# Fitting an antibody to an HTH HARE-type domain

The surface this antibody covers runs along a helix, across a short strand and into a loop, mixing tyrosines and small residues with several acidic side chains. An arginine from another helix sits at its edge. It belongs to an HTH HARE-type domain-containing protein from Halobacteria, and the sequence here may be just one domain of it.

Target: MIATRPPGFEQLLDVLEEAEEPLTAREILERLQARDVDAFETPYRVATVLGQIEERGGPVDVVEGSPYRYRSVE

Starting antibody Fv: VH: EVTLKESGPALVKPTQTLTLTCTFSGFSLSSAFERVGWIRQPPGKALEWLANIYSKDNKFYNPSLKNRLTISKDTSKNQVVLTMTNMDPVDTATYYCARGYQFRLDVWGQGTMVTVSS VL: DIQMTQSPSSLSASVGDRVTITCLASEDIDDFLAWYQQKPGKAPKLLIYAADELQSGVPSRFSGSGSGTDYTLTISSLQPEDFATYYCQQEENAPLTFGGGTKVEIK

This is the structural model for those sequences.
């Protein structure tokens, strides 16, 4: 568990846990918007937060690339 | 302080293979968001992205050049190597390596001019 | 492949002028856009990332704006040291394409 939680953290993880494949930041933001989650204004912001979670040992795996993709790690 | 420096031949003959080395310091290419990229610039022309290599050894190439490019790294030496086969005079350019962090190239090497000529 | 169309290709302006440079992407790039400055004989230098975020150490007269496919770099009050060529680059999908460049000349 990450000691500091950014806004929308739980909803972000929920989106990744429900996904059957790694998602891009744009795809993640679209799914958050469908849930009326407004914590993130841009895909760039989603990507930044997910990267921070992964660097801190949280339950996110970053798949390197252009574009980057993100998935849940349990 | 992050730095990168390109090294390799200044002159290459047509059909030869170019090998360029990027030696870097101030980072270890160990984060999922770190990459080293190669970019070239023909004299008087725009920048062209060539390739990226990431910490987990994922590699991406400009598809217009994909059969000619190979990128590799040796993190114990802080080096990234680009090879480009079958050089042609149109490949004459300054070649840069750069550190990418997430979605930006925040530190660039000074570049090395490569001329392809008989 | 995402094409980046940059305009104008060159411009000439006086010290103190407000300068705008535009970059059009062939598809939505979701603010994954960076701006670089390149002076003759030098490597490019990052100015703006994420479409509107100013890189550390870059003067506040530089700003970025736009979204979707349309992006703009603005220099609010042109200085003599701003003589350079400016490039946009999309960072959403490989190949990570650059615009054709805008050469800014000081009168």
């Amino acid at each position: 568990m990450i000691a500091t939680r950014p806004p929308g953290f739980e909803q972000l993880l929920d989106v990744l846990e429900e996904a059957e494949e790694p998602l891009t930041a744009r795809e993640i933001l679209e799914r958050l918007q469908a849930r009326d989650v407004d914590a993130f204004e841009t895909p760039y912001r989603v990507a930044t937060v997910l990267g921070q979670i992964e660097e801190r040992g949280g339950p996110v795996d970053v798949v390197e690339g252009s574009p980057y993709r993100y998935r849940s790690v349990e | 302080e992050v730095t990168l420096k390109e090294s390799g031949p200044a002159l290459v003959k047509p059909t030869q293979t170019l090998t360029l080395t990027c030696t870097f310091s101030g980072f270890s290419l160990s984060s999922a968001f770190e990459r080293v990229g190669w970019i070239r610039q023909p004299p008087g022309k725009a920048l062209e992205w060539l390739a990226n290599i990431y910490s987990k050894d994922n590699k991406f190439y400009n598809p217009s050049l994909k059969n000619r490019l190979t990128i590799s790294k040796d993190t114990s030496k802080n080096q990234v190597v680009l090879t480009m086969t079958n050089m042609d005079p149109v490949d004459t350019a300054t070649y840069y390596c750069a550190r990418g962090y997430q979605f930006r190239l925040d530190v660039w090497g000074q570049g090395t001019m490569v001329t392809v000529s008989s | 492949d995402i094409q980046m169309t940059q305009s104008p290709s060159s411009l000439s302006a006086s010290v103190g002028d407000r300068v705008t440079i535009t970059c059009l992407a062939s598809e939505d790039i979701d603010d994954f856009l960076a701006w670089y400055q390149q002076k003759p004989g030098k490597a490019p230098k990052l100015l703006i990332y994420a479409a509107d975020e100013l890189q550390s150490g870059v003067p506040s007269r530089f700003s970025g704006s736009g979204s979707g496919t349309d992006y703009t770099l603005t220099i609010s009050s042109l200085q003599p040291e701003d003589f350079a060529t400016y490039y946009c680059q999309q960072e959403e999908n490989a190949p990570l394409t650059f615009g054709g460049g805008t050469k800014v000349e000081i009168k």

Nothing here is measured in a lab: the structures and the effects of mutations are all computed predictions.

HC and LC mark the binder's heavy and light chains, and residues without either label belong to the target. Numbering runs sequentially along each chain. Each trial mutates the baseline, the best design so far, which changes only when a variant beats it.

## Trial 1: HC K56D + HC N58G

Versus the baseline, HC K56D + HC N58G is predicted to bind far worse. In CDR-H2, HC K56 forms a salt bridge with the target's D61, and both original residues touch E64. The variant has no reliable pose, but aspartate would plausibly turn an attraction into repulsion, while glycine removes a contacting side chain.

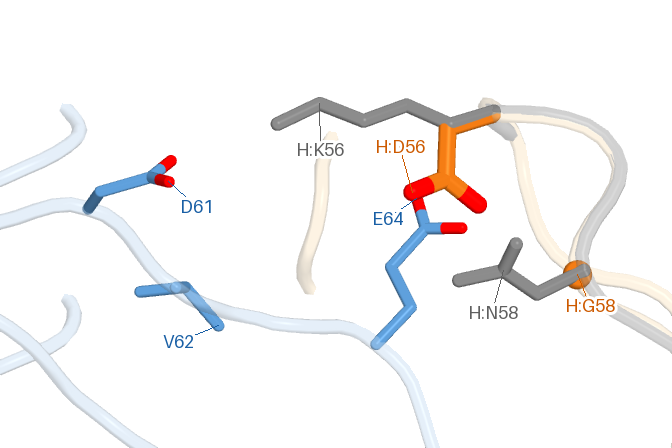
HC K56D + HC N58G laid onto the baseline pose near D61, V62 and E64, with old side chains gray, new ones orange and target residues blue. In every panel, a dashed line is a polar contact in that particular model; a bond that most other predictions lack is treated as absent in the text.

## Trial 2: HC N58F + LC D31Y

Predicted affinity after HC N58F + LC D31Y is reduced. HC N58 rests against E64, while LC D31 in CDR-L1 only grazes T42. Large rings may suit these polar spots poorly, though the variant cannot be placed with enough confidence to tell.

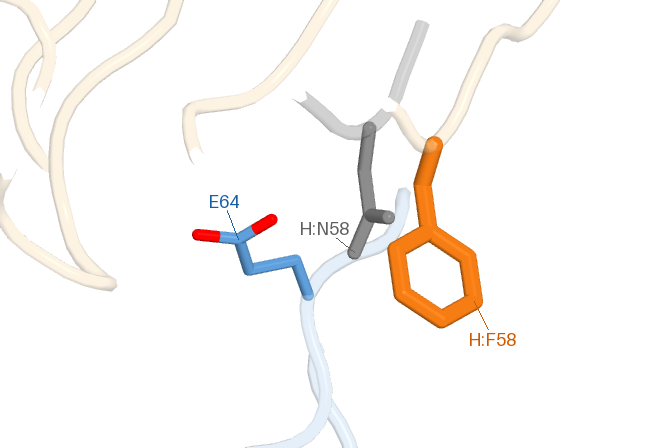
HC N58F beside the target's E64.

## Trial 3: LC D30W + LC E92N

Against the target, LC D30W + LC E92N is expected to perform far worse than the baseline. LC D30 in CDR-L1 and LC E92 in CDR-L3 both form salt bridges with R26, and the aspartate also touches P43. The new pose is uncertain, but neither replacement offers the arginine a negative charge, a likely cost.

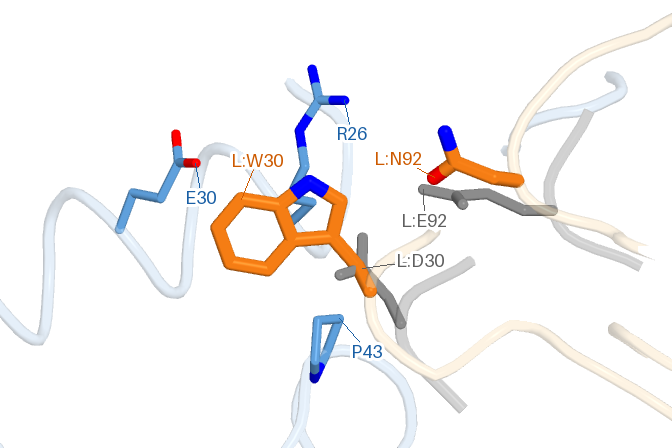
LC D30W + LC E92N with the target's R26, E30 and P43.

## Trial 4: HC K56R + LC D30R

By the model's reckoning, HC K56R + LC D30R is a much weaker binder than the baseline. The first mutation keeps a positive charge for D61, whereas the second reverses the charge facing R26. Repulsion between arginines is the natural suspect, but there is no dependable pose, and neither mutation is tested alone.

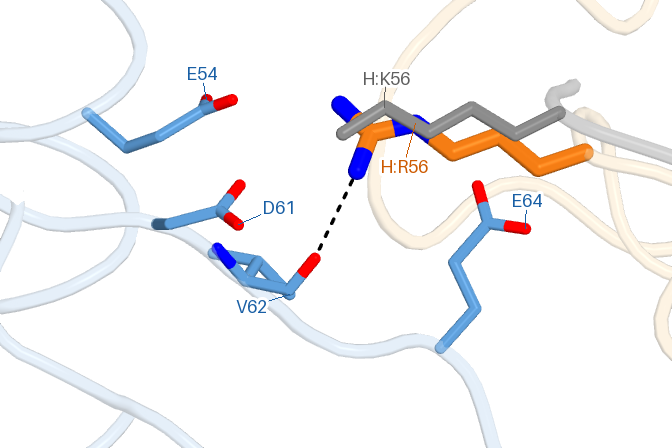
HC K56R with the target's E54, D61, V62 and E64.

## Trial 5: LC F32T + LC N93K

Modeling suggests that LC F32T + LC N93K loosens binding. The ring of LC F32 in CDR-L1 lies against P43 and Y44, while LC N93 in CDR-L3 just brushes S66 and P67. Threonine probably covers less of the helix than phenylalanine does, although the new contacts are unresolved.

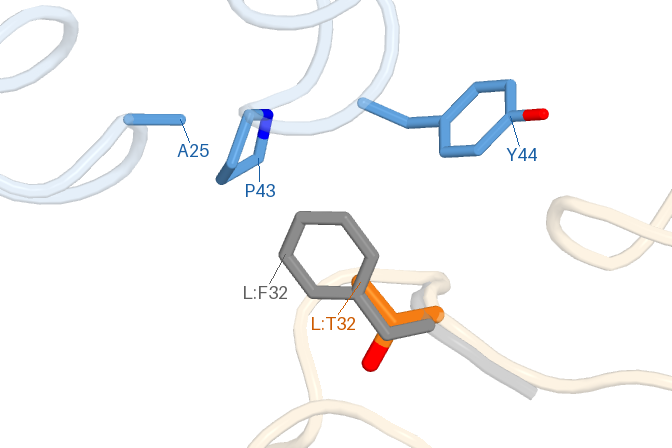
LC F32T with the target's A25, P43 and Y44.

## Trial 6: HC F33S + LC Y49W

Compared with the baseline, HC F33S + LC Y49W is predicted to bind worse. HC F33 in CDR-H1 nestles among G51, E55, V62 and Y68, and the framework residue LC Y49 meets Y44. No clear pose emerges; serine may leave a gap, and tryptophan may crowd the target's tyrosine.

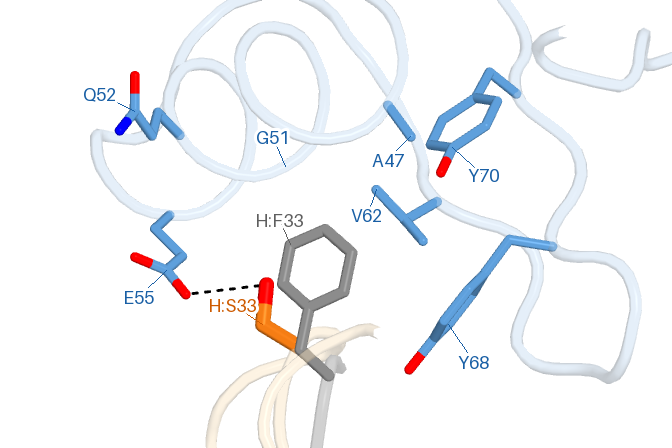
HC F33S with target residues including G51, E55, V62 and Y68.

## Trial 7: HC E34R + LC N93G

Computed affinity after HC E34R + LC N93G improves. HC E34 in CDR-H1 has no stable contact, but arginine there forms a salt bridge with E55, a sensible match for an acidic stretch of helix. LC G93 lightly touches the loop from G65 to Y68, where asparagine brushed only S66 and P67.

The pose also shifts: HC S31 and the HC A32 backbone gain hydrogen bonds to E54, while HC F33 loses its backbone hydrogen bond to Y68. Both the new charge and glycine's flexibility could contribute, and both mutations join the baseline.

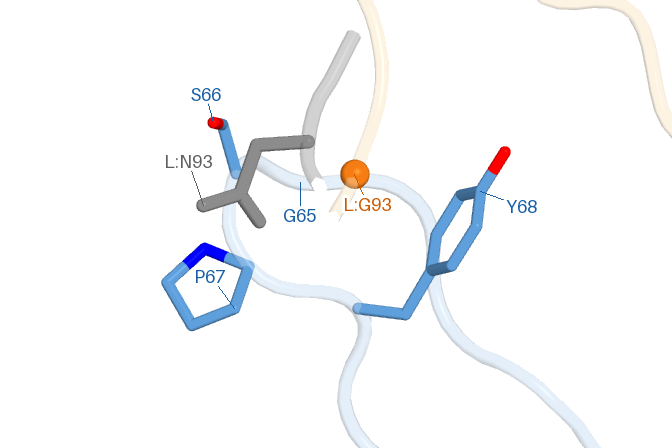
LC N93G beside the target's G65, S66, P67 and Y68, with the old binder laid onto the new pose.

## Trial 8: LC D31R + LC E92D

The LC D31R + LC E92D variant performs far worse than the new baseline in the prediction. In that baseline, LC E92 lies against P67 and shares a backbone hydrogen bond with Y68; the shorter aspartate only skims S66 and P67. LC R31 trades a faint contact with Y44 for packing against T42. The binder shifts and CDR-H1 loses hydrogen bonds to E54, so keeping the charge at LC 92 may not be enough.

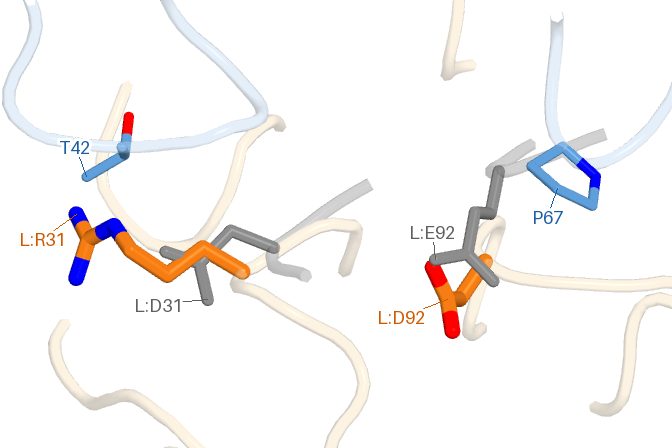
LC E92D + LC D31R with the target's T42 and P67.

## Trial 9: LC F32L + LC E92D

The model rates LC F32L + LC E92D a much weaker binder than the baseline. LC F32 now spans P43, Y44 and A47, and leucine lacks its flat face. With no trustworthy pose, that loss cannot be separated from the shortening of LC E92 beside P67.

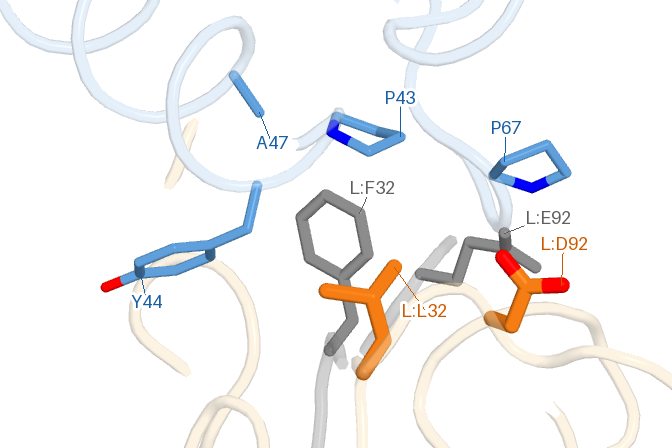
LC F32L + LC E92D with the target's P43, Y44, A47 and P67.

## Trial 10: HC Y101F + LC F32Y

Modeling suggests that HC Y101F + LC F32Y greatly loosens binding. One hydroxyl disappears from CDR-H3, where HC Y101 touches E55, and another appears on the ring facing P43, Y44 and A47. Each might mismatch the local polarity, but the variant's contacts are too uncertain to explain so large a drop.

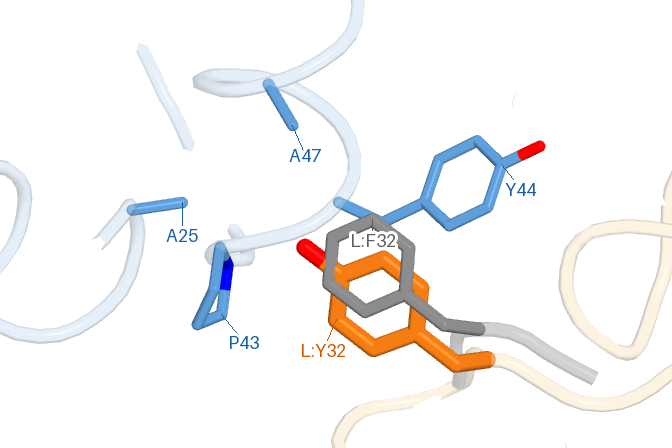
LC F32Y with the target's A25, P43, Y44 and A47.

## Trial 11: HC F33M + LC A94S

Versus the baseline, HC F33M + LC A94S is predicted to bind worse. Methionine keeps the ring's contacts with G51 and V62 but exchanges L50, E54 and Y70 for E55 and Y68. In CDR-L3, the backbone hydrogen bond at LC 94 moves from G65 to S66. The pose slides and HC A32 lets go of E54, perhaps because a flexible chain anchors CDR-H1 less firmly than a ring.

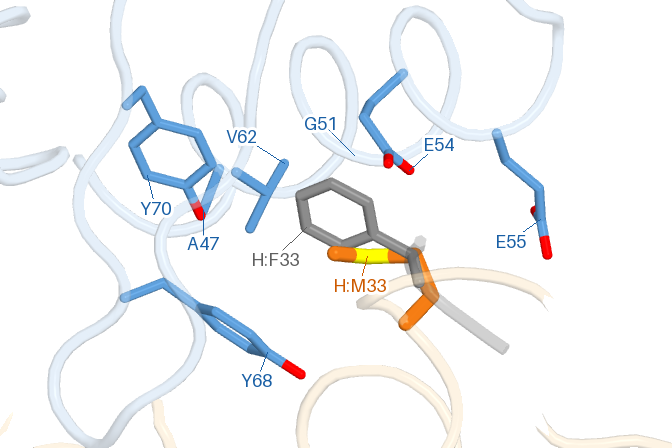
HC F33M with target residues including G51, E54, E55, V62 and Y68.

## Trial 12: HC F33Y + HC F103L

Predicted affinity falls after HC F33Y + HC F103L. Tyrosine adds a hydrogen bond to Y70 but gives up L50 and E54. In CDR-H3, HC F103 touches Y44, A47 and Y68, whereas leucine reaches only Y68. The new hydrogen bond apparently fails to repay the lost packing.

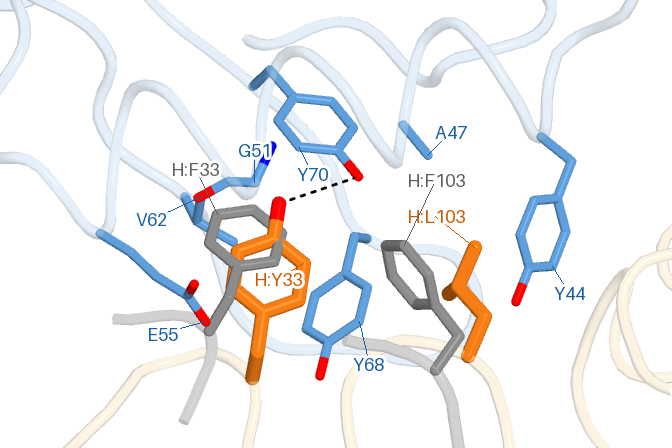
HC F33Y + HC F103L with target residues including Y44, A47, Y68 and Y70.

## Trial 13: HC F60Y + LC G93N

Against the target, HC F60Y + LC G93N is expected to perform worse than the baseline. In CDR-H2, the ring at HC 60 moves from E64 and Y68 to G65, and the restored LC N93 brushes just S66 and P67. The pose shifts and CDR-H1 loses hydrogen bonds to E54 despite retaining HC R34. The glycine may therefore matter, though the added hydroxyl could equally be responsible.

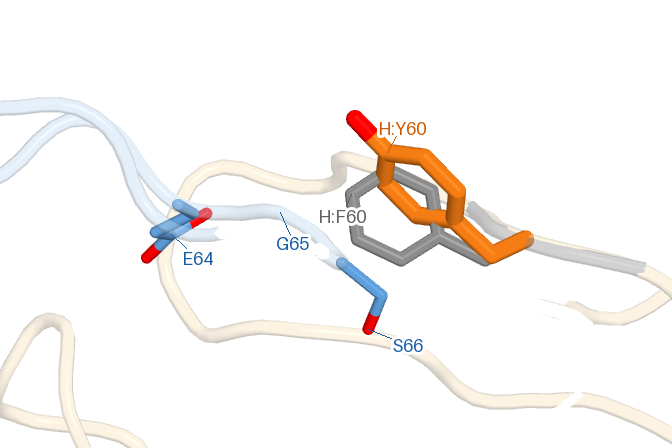
HC F60Y near the target's E64, G65 and S66, with the old binder laid onto the new pose.

## Trial 14: HC F33R + LC D31R

By the model's reckoning, HC F33R + LC D31R is a far weaker binder than the baseline. HC F33 sits against a partly nonpolar patch that includes L50, V62 and Y70, while LC D31 hardly reaches Y44. Burying a charge in that patch is probably costly, but no reliable pose confirms it.

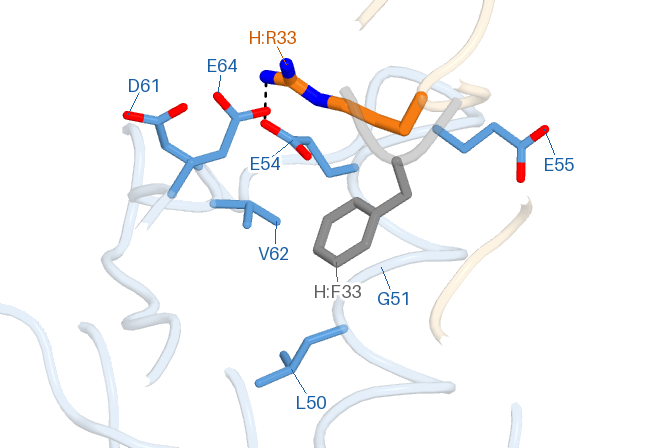
HC F33R with target residues including L50, G51, E54 and V62.

## Trial 15: HC F103R + HC R104Y

The modeled complex suggests that HC F103R + HC R104Y loosens binding. Arginine at HC 103 keeps Y68 and hydrogen bonds to Y70, but loses Y44 and A47. Its CDR-H3 neighbor only grazes Y44 before and after. As with leucine, the likely cost is losing a ring that links the target's helix and loop.

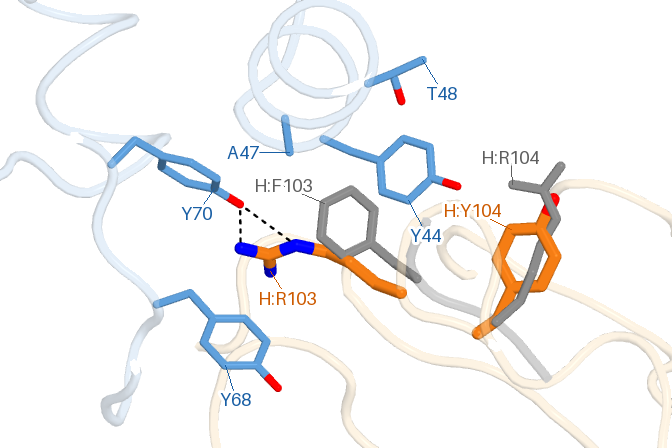
HC F103R + HC R104Y with the target's Y44, A47, T48, Y68 and Y70.

## Trial 16: HC F60K + LC A50Y

Compared with the baseline, HC F60K + LC A50Y is predicted to bind far worse. Little LC A50 in CDR-L2 already touches Y44, so tyrosine may not fit. Lysine could complement E64, but it replaces a ring that contacts both E64 and Y68. Where the variant would sit is unclear.

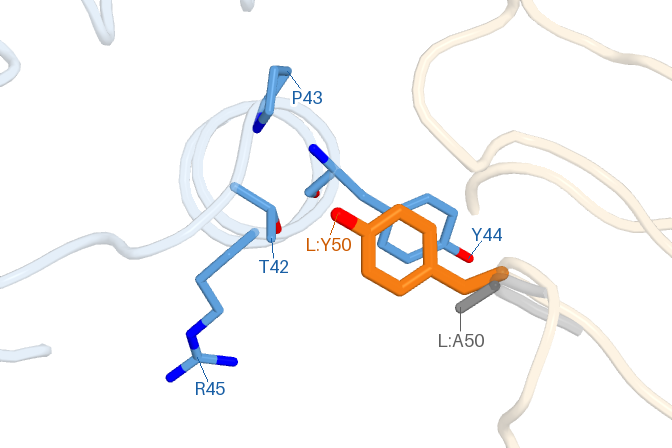
LC A50Y laid onto the baseline pose near the target's T42, P43, Y44 and R45.

## Trial 17: HC F33Y + LC F32T

Computed affinity after HC F33Y + LC F32T is sharply reduced. HC Y33 leaves L50 and E54 and hydrogen bonds to Y70 and the A47 backbone. LC T32 holds no steady contact where phenylalanine covered P43, Y44 and A47, and the shifted pose loses hydrogen bonds from CDR-H1 to E54. Again, new polar contacts seem a poor exchange for aromatic packing.

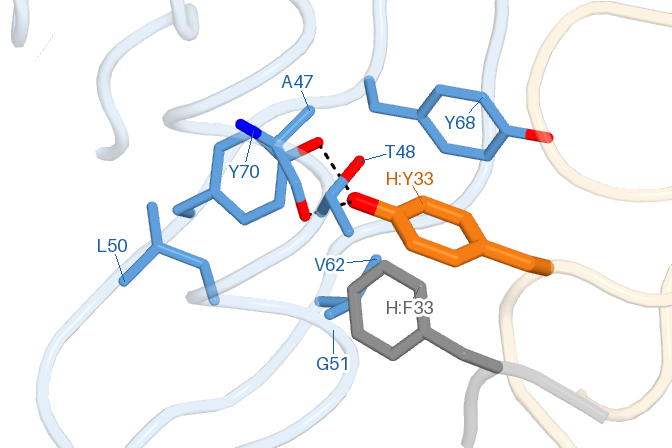
HC F33Y with target residues including A47, G51, V62, Y68 and Y70.

## Trial 18: HC Q102E + LC P95L

The HC Q102E + LC P95L variant performs far better than the baseline in the prediction. LC P95 in CDR-L3 has no lasting contact, whereas leucine settles against S66. In CDR-H3, HC E102 remains peripheral, brushing Y44 as well as T48 and Q52.

Elsewhere, HC A32 gains V62, HC F33 trades L50 for T48, and HC Y54 regains E64, while some contacts with E54 go. Replacing proline may let CDR-L3 fit the target's loop better, but the contacts do not fully explain the size of the gain. Both mutations are kept.

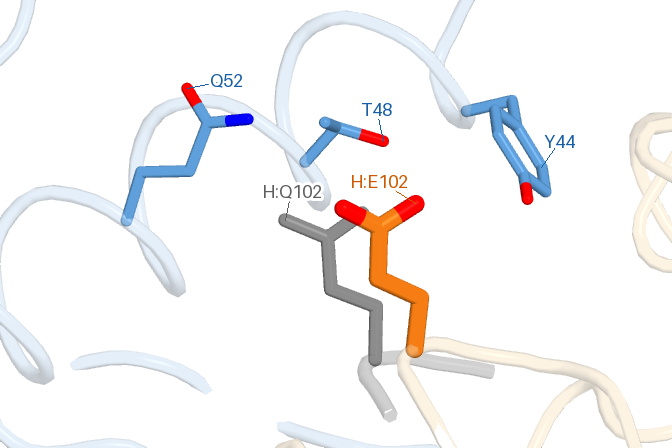
HC Q102E with the target's Y44, T48 and Q52.

## What this target wants

The best design carries HC E34R + HC Q102E + LC N93G + LC P95L. Its modeled interface is confident, and it is predicted to bind far better than the start.

Final design: VH: EVTLKESGPALVKPTQTLTLTCTFSGFSLSSAFRRVGWIRQPPGKALEWLANIYSKDNKFYNPSLKNRLTISKDTSKNQVVLTMTNMDPVDTATYYCARGYEFRLDVWGQGTMVTVSS VL: DIQMTQSPSSLSASVGDRVTITCLASEDIDDFLAWYQQKPGKAPKLLIYAADELQSGVPSRFSGSGSGTDYTLTISSLQPEDFATYYCQQEEGALLTFGGGTKVEIK

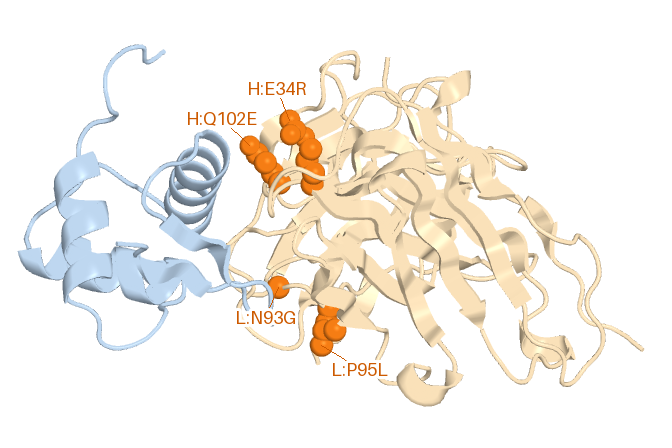
The final complex, with the target pale blue, the binder pale orange and side chains that differ from the start as orange spheres.

The predictions favor three phenylalanines along the target's helix: HC F33 over T48 and G51, HC F103 against Y44, A47 and Y68, and LC F32 against Y44 and A47. A small LC A50 flanks Y44.

Around that core, they favor locally matched charges. Positive HC R34 faces E55, and HC K56 faces E54 and D61, while negative LC D28 and LC D30 pair with R26.

Along the loop from E64 to Y68, they favor polar HC N58, aromatic HC F60, and a CDR-L3 with glutamate at LC 92, glycine at LC 93 and leucine at LC 95. Here LC E92 and LC A94 bond backbone to backbone with the target.

Because mutations come in pairs, each single-position preference is an inference. With that caveat, the predictions argue against replacing the core phenylalanines even with tyrosine, removing or reversing salt-bridging charges, shortening LC E92, or adding bulk at LC A50.